Researcher: The target is archease from Thermodesulfobacteriota, possibly a single domain of it: MNRELYRYNFDSKVPIRDIEESLLLAVLAAESLHGRSLVRLDASFCLDSHKRSCVVDAATEVGRAIARIFTGFLTREFGEEAFQVERVGDGPVIGPELKATGAA

The starting design is a 71-residue minibinder: SSERAERILRILDYLVEILIENGNPEIAPPVVTYLFERVRERAGFDDGEDLEELMERLEEAAEKAARRARQ

Here is the predicted structure of the unmutated complex.
């Protein structure tokens, strides 16, 4: 088990709504890959629209899928220069506020 | 609504590309179908006309992914 968080910082030209949609779609895609139960147990992410940042827990198989798909959406839609992503150790303790709003 | 539908269609196409690049082309059609159904249920993207365009795009993406899986 590793402790891996991916932190994204978004350029001001990227609409926050599009970021939210891309993250939601990545989570839903992960549901198709891994099942709703595992995503509800393991998915952990937080989008802070004020700070224009997002943290995704990539320590689990589900979290890695979310991060990979989300990054792929962002890159294809806005280009690599529209955001920065870095891998952080134990990561921020922001919690899964977006996970709660995205759970169905 | 036309702009949002076009964006969602682009994202579904991106998903197909991502799944193919990760060596999972045969799962792309069911993943895209599931995603479309979940998007429709949440209603946040829902315009009846936009959903029809999404269905057509989904079928095209599924056919493309299935063709690549057979090769």
């Amino acid at each position: 088990m590793n402790r891996e968080l991916y932190r994204y910082n978004f350029d001001s030209k990227v609409p926050i709504r599009d970021i939210e949609e891309s993250l939601l779609l990545a989570v839903l895609a992960a549901e198709s890959l891994h099942g709703r139960s595992l995503v509800r147990l393991d998915a952990s992410f937080c989008l802070d629209s004020h700070k224009r940042s997002c943290v995704v827990d990539a320590a689990t198989e589900v979290g890695r899928a979310i991060a990979r798909i989300f990054t792929g959406f962002l890159t294809r839609e806005f280009g690599e220069e529209a955001f920065q992503v870095e891998r952080v150790g134990d990561g921020p303790v922001i919690g899964p506020e977006l996970k709660a709003t995205g759970a169905a | 609504s036309s702009e949002r539908a076009e964006r969602i269609l682009r994202i579904l196409d991106y998903l197909v590309e991502i799944l193919i690049e990760n060596g999972n082309p045969e799962i792309a059609p069911p993943v895209v179908t599931y995603l479309f159904e979940r998007v429709r249920e949440r209603a946040g993207f829902d315009d009846g006309e936009d959903l029809e365009e999404l269905m057509e795009r989904l079928e095209e993406a599924a056919e493309k992914a299935a063709r690549r899986a057979r090769q």

Where do they meet?

Modeller: The binder's first two helices lie against a helical face of the target. There, Leu25, Leu28, Ala29, Ile69 and Phe73 form a hydrophobic patch, bordered by charged residues such as Asp18, Glu21, Glu31, Arg76 and Glu77. All the structures and outcomes we discuss are computed predictions, not measurements.

Researcher: Our starting design is the template until a candidate beats it. Take Arg4 to Asn with Tyr14 to Phe. Arg4 pairs with target Glu21, while Tyr14 rests on the target's Phe73, Arg76 and Glu77 and hydrogen-bonds to the latter two.

Modeller: This candidate ranks worse, and the model cannot place it reliably. Asn has no charge and Phe no hydroxyl, so lost polar contacts may be responsible.

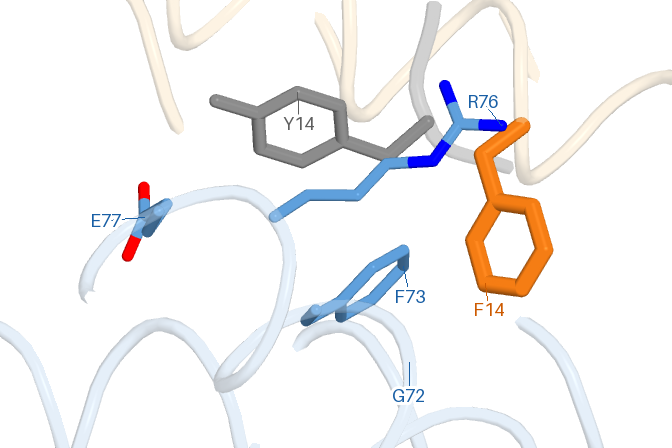
Tyr14 to Phe near target Phe73, Arg76 and Glu77, with the old side chain gray, the new one orange and target residues blue. Dashes in these pictures mark polar contacts in a single prediction; the text goes by what most predictions agree on, which may be fewer bonds.

Researcher: What about Glu17 to Tyr, Glu21 to Asp and Arg38 to Ser? Both glutamates form salt bridges with target Arg76, and Arg38 contacts target Leu28 and Glu31.

Modeller: It underperforms in silico, with no dependable docking. Removing one acid beside Arg76 and shortening the other could hurt, though the Ser may contribute too.

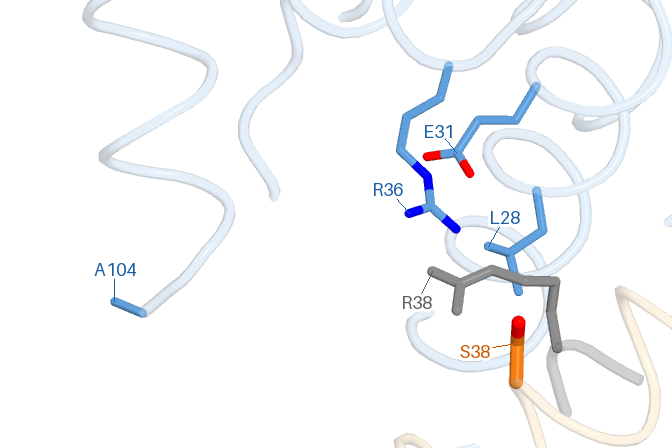
Arg38 to Ser, with target Leu28, Glu31 and Arg36.

Researcher: Next come Arg10 to Lys, Ile18 to Pro and Val31 to Tyr. Arg10 pairs with target Glu77, Ile18 sits against target Ile69, Gly72, Phe73 and Arg76, and Val31 meets target Ser32.

Modeller: By the model, it is less likely to bind, and its position is uncertain. Proline disrupts helices, which makes it a suspect, but the swaps cannot be separated.

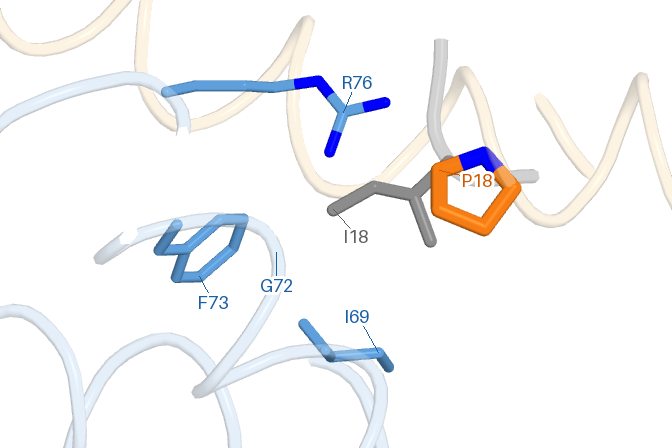
Ile18 to Pro, laid onto the earlier design's pose, with target Ile69, Gly72, Phe73 and Arg76.

Researcher: Suppose Val31 to Tyr, beside target Ser32, comes with Glu21 to Arg and Phe45 to Glu. The binder's Glu21 pairs with target Arg76; Phe45, in a loop, has no lasting target contact.

Modeller: That ranks worse, again without a trustworthy placement. The new Arg could repel Arg76, and Tyr may be too bulky for Val's place.

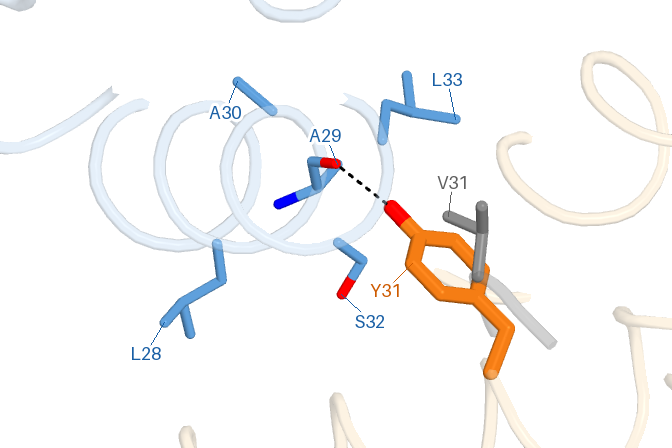
Val31 to Tyr, with target Ala29, Ser32 and Leu33.

Researcher: And Arg4 to Lys, Ile11 to Thr and Tyr14 to Gln? On the target, Arg4 reaches Glu21, Ile11 covers Leu25 and Phe73, and Tyr14 lies across Phe73, Arg76 and Glu77.

Modeller: The candidate underperforms in silico, and no reliable complex emerges. Thr and Gln offer less hydrophobic surface to Phe73, which plausibly matters.

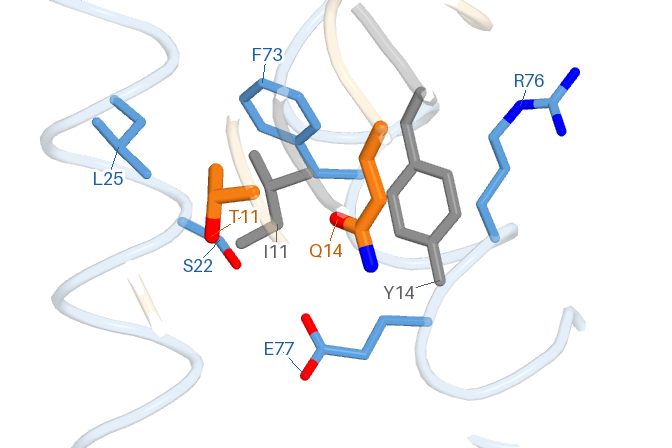
Tyr14 to Gln and Ile11 to Thr, with target Leu25, Phe73, Arg76 and Glu77.

Researcher: How does Leu35 to Val fare alone? The leucine touches target Leu25 and Leu28.

Modeller: It ranks far better and becomes the template. Val35 contacts target Leu28 and Ala29, so the shorter side chain may let the second helix seat more comfortably. Ile11 gains contact with target Glu77, while Arg10 and Tyr14 lose their polar links to it.

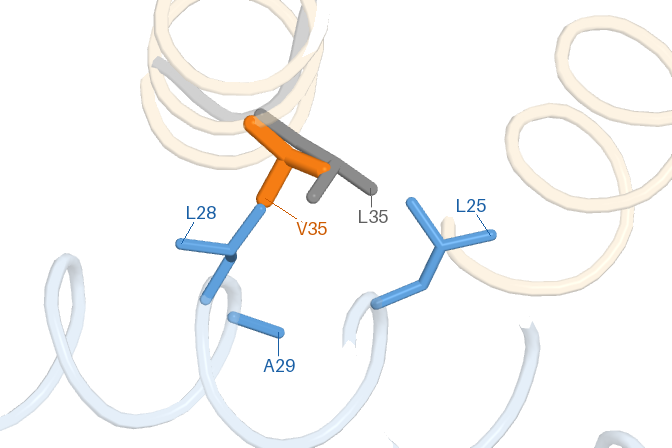
Leu35 to Val, with target Leu25, Leu28 and Ala29.

Researcher: Then Ile18 to Leu. In this template, Ile18 nestles against target Gly72, Phe73 and Arg76.

Modeller: The modelled interface deteriorates sharply. Leu18 trades those neighbours for target Ile69, which the binder's Leu15 no longer touches. Leu and Ile are the same size but branch differently, so shape appears to matter here.

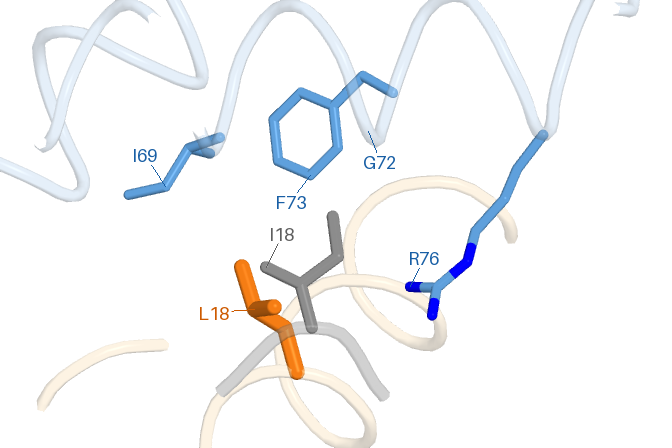
Ile18 to Leu, with target Ile69, Gly72, Phe73 and Arg76.

Researcher: Consider Arg7 to Lys, Arg38 to Asn and Arg42 to His. Arg7 bonds with target Asp18, Glu21, Ser22 and Glu77. Arg38 leans on target Leu28, and Arg42 only grazes the target.

Modeller: This one is less likely to bind, by the model. Lys7 keeps the salt bridges to Asp18 and Glu21 but loses Ser22 and Glu77. Asn38 still meets Leu28, and His42 makes no lasting contact. Lys cannot spread its hydrogen bonds as widely as Arg, which may be part of the cost.

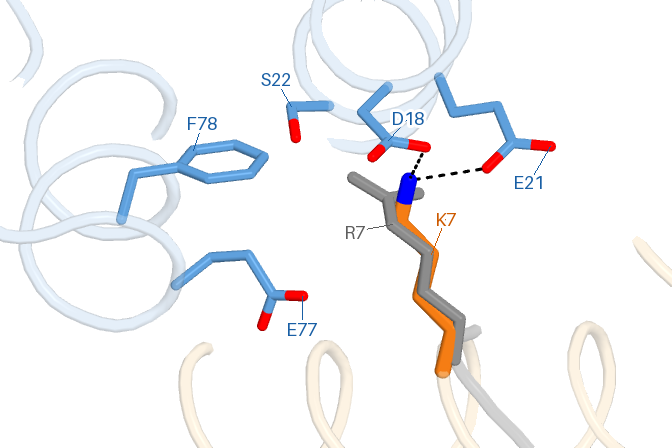
Arg7 to Lys, with target Asp18, Glu21, Ser22 and Glu77.

Researcher: What of Val31 to Thr? The valine now touches target Ala29 and Ser32.

Modeller: The ranking is about the same, so the template stays. Thr31 keeps both neighbours, probably because it has nearly the shape of Val.

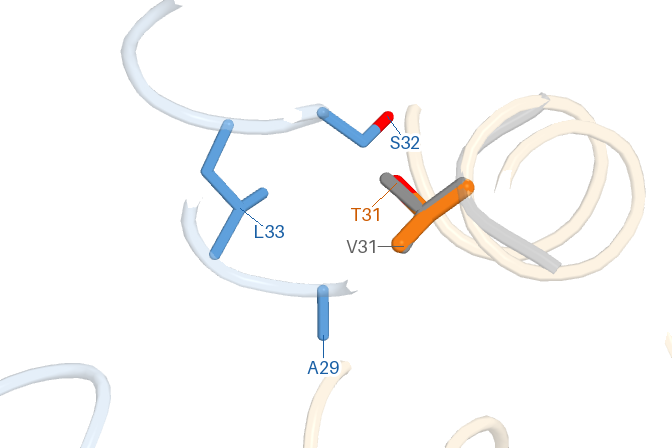
Val31 to Thr, with target Ala29, Ser32 and Leu33.

Researcher: Now combine Val31 to Thr with Ile11 to Lys and Ile27 to Val. Ile11 contacts target Leu25, Phe73 and Glu77, and Ile27 just brushes target Leu33.

Modeller: The combination outperforms the template in silico, and all three swaps carry forward. Lys11 still lies on Leu25 and Phe73 and adds a hydrogen bond to target Ser22. Val27 settles against Leu33, and Thr31 keeps its neighbours. Lysine's hydrocarbon stem and charged tip seem suited to a hydrophobic patch with an acidic rim, but its share of the gain is unknown.

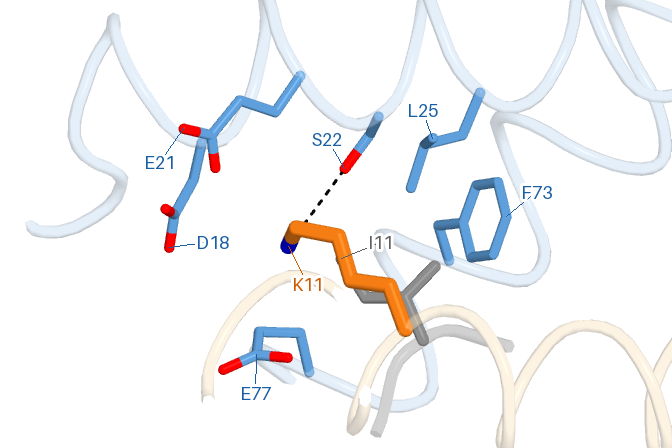
Ile11 to Lys, with target Ser22, Leu25, Phe73 and Glu77.

Researcher: What happens with Arg38 to Gln? The arginine rests on target Leu28.

Modeller: Its rank hardly moves, and the swap is not kept. Gln38 also rests on Leu28, suggesting that this contact needs no charge.

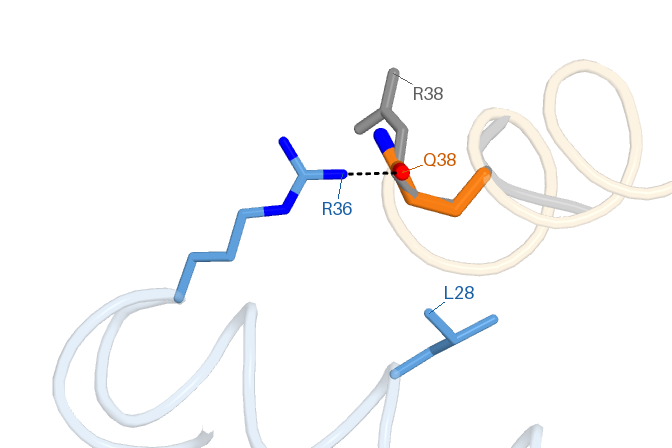
Arg38 to Gln, with target Leu28 and Arg36.

Researcher: Take Lys11 to Tyr, Ile18 to Phe and Glu21 to Trp. On the target, Lys11 meets Ser22, Leu25 and Phe73; Ile18 meets Ile69, Gly72, Phe73 and Arg76; and the binder's Glu21 pairs with Arg76.

Modeller: The model finds it much less likely to bind. Tyr11 retains the lysine's partners, but Phe18 shifts to target Arg68 and Ile69, and Trp21 has no stable contact. The displacement at 18 echoes the Leu result, and the lost salt bridge may add to it.

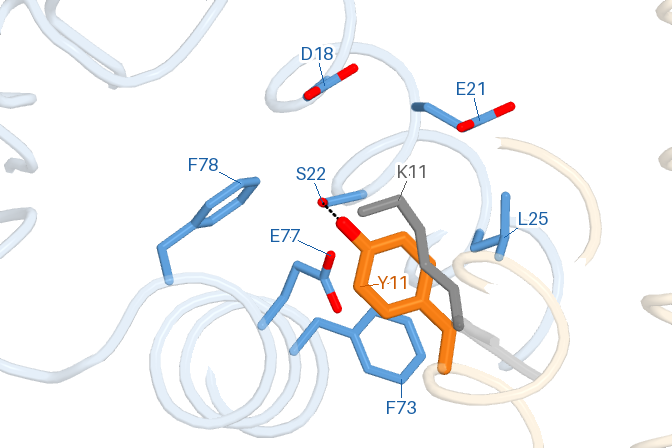
Lys11 to Tyr, with target Ser22, Leu25, Phe73 and Glu77.

Researcher: How about Leu54 to Glu with Met55 to Lys? Both sit in the third helix, without lasting target contacts.

Modeller: The modelled interface improves, making this the template. Neither new residue engages the target, yet Arg4 regains its salt bridge to target Glu21, and Lys11 now lies against target Glu21 and Glu77. The effect is presumably indirect, perhaps through how the binder's helices sit together.

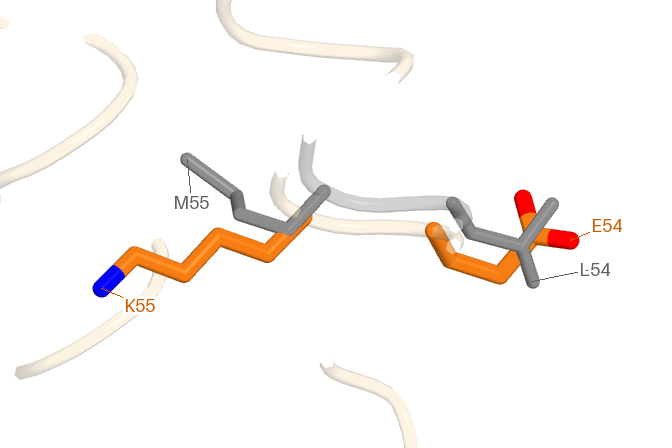
Leu54 to Glu and Met55 to Lys, with no target residue near enough to draw.

Researcher: And Ile8 to Val with Ala62 to Leu? Neither residue consistently touches the target.

Modeller: That ranks far worse. The new residues make no lasting contact either, but Lys11 loses its hold on target Glu21 and Glu77. Altered packing within the binder is a possible cause.

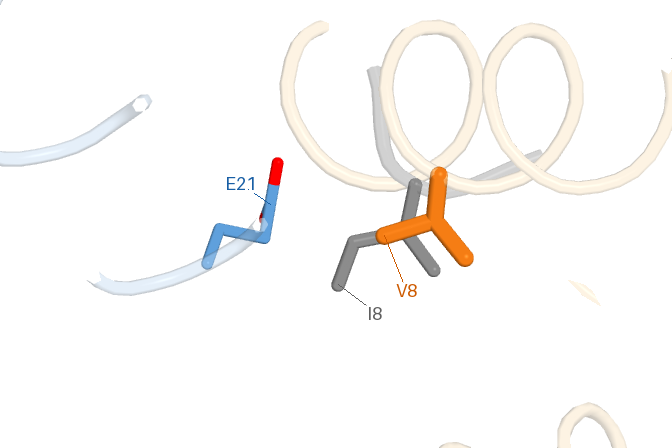
Ile8 to Val, with target Glu21.

Researcher: Suppose Ile8 to Val comes instead with Val32 to Ala and Glu59 to Arg, also at positions without regular target contact.

Modeller: It underperforms badly in silico. The binder shifts: Val27 leaves target Leu33, Thr31 loses its contact with Ala29 and its hydrogen bond to Ser32, and Val35 moves toward Ser32 and Leu33. Both candidates with Val8 fare poorly, though neither isolates it.

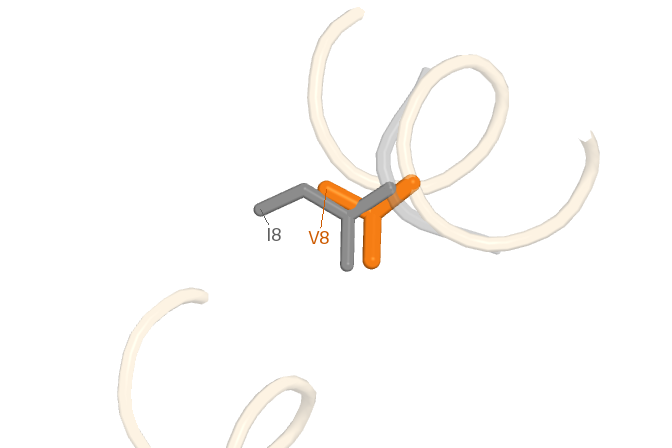
Ile8 to Val, with no target residue close enough to show.

Researcher: What does Arg38 to Gln do in this template? Here Arg38 touches target Leu28, pairs with target Glu31 and sits near the like-charged target Arg36.

Modeller: It ranks about level, so Arg stays. Gln38 keeps only Leu28. Losing an attraction and a repulsion together may roughly cancel out.

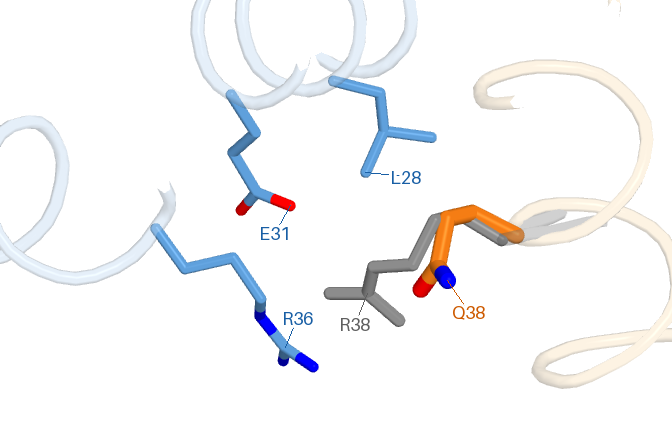
Arg38 to Gln, with target Leu28, Glu31 and Arg36.

Researcher: And Pro29 to Leu, in the second helix? The proline has no sustained target contact.

Modeller: The candidate is about as likely to bind, by the model, and is not adopted. Leu29 does not engage the target either, and the contacts that shift elsewhere make little net difference.

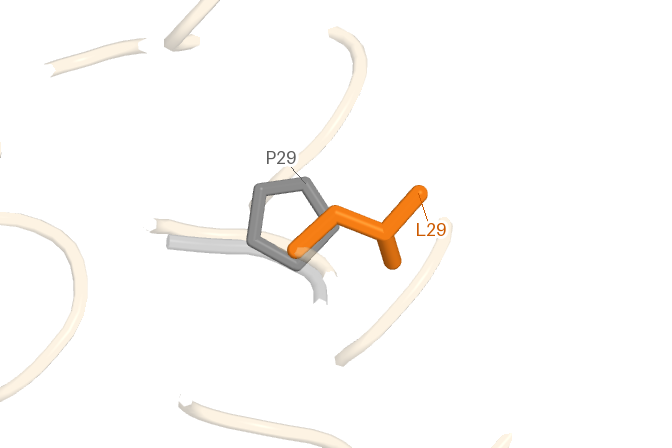
Pro29 to Leu, with no target residue within drawing range.

Researcher: Consider Arg4 to Leu, Leu12 to Gln and Arg42 to Tyr. Arg4 pairs with target Glu21, while Leu12 and Arg42 skim target Leu25 and Leu24, respectively.

Modeller: The modelled interface deteriorates. Leu4 touches Glu21 without a salt bridge, Gln12 loses contact, and Tyr42 only grazes target Leu28. The binder's Leu15 also leaves target Ala29. The lost charge pair or the polar Gln beside the hydrophobic patch could be responsible.

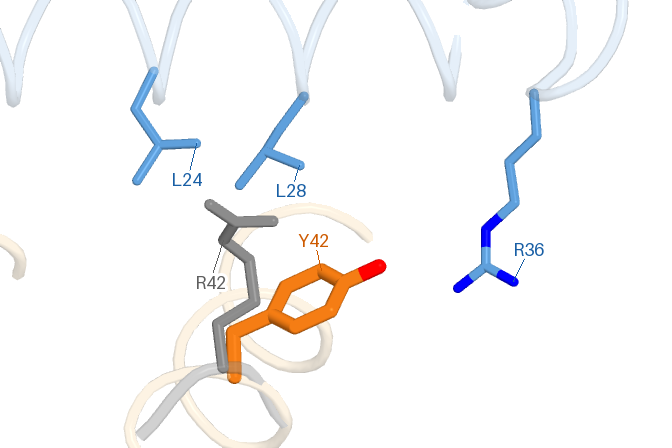
Arg42 to Tyr, with target Leu24, Leu28 and Arg36.

Researcher: Which design is best overall?

Modeller: The one carrying Ile11 to Lys, Ile27 to Val, Val31 to Thr, Leu35 to Val, Leu54 to Glu and Met55 to Lys. It ranks far better than the start, and its predicted interface is confident: SSERAERILRKLDYLVEILIENGNPEVAPPTVTYVFERVRERAGFDDGEDLEEEKERLEEAAEKAARRARQ

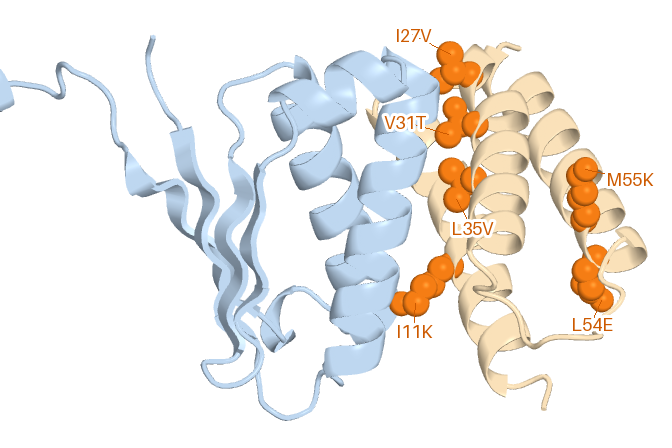
The final complex, with the target pale blue, the binder pale orange and side chains that differ from the start as orange spheres.

Researcher: So what does this target want from a binder?

Modeller: The predictions favor closely fitted side chains on its hydrophobic patch. The clearest cases are Val at binder position 35, against target Leu28 and Ala29, and Ile at 18, against target Ile69, Gly72, Phe73 and Arg76. Tyr14 and Leu15 also cover target Phe73, Val27 meets target Leu33, and a small Val or Thr at 31 suits target Ala29 and Ser32.

Around the rim, they favor complementary charges, though that evidence comes from combined swaps. Arg4, Arg7 and Lys11 face the target's acidic Asp18, Glu21 and Glu77, while the binder's Glu17 and Glu21 face target Arg76. Position 38 accepts Arg or Gln.

The model's preferences argue against Leu at 35 or 18, and more tentatively against Pro or Phe at 18, Tyr at 31, and removing those rim charges. Positions off the interface also need care: Glu54 with Lys55 is favored, whereas both combinations that shorten Ile8 are strongly disfavored.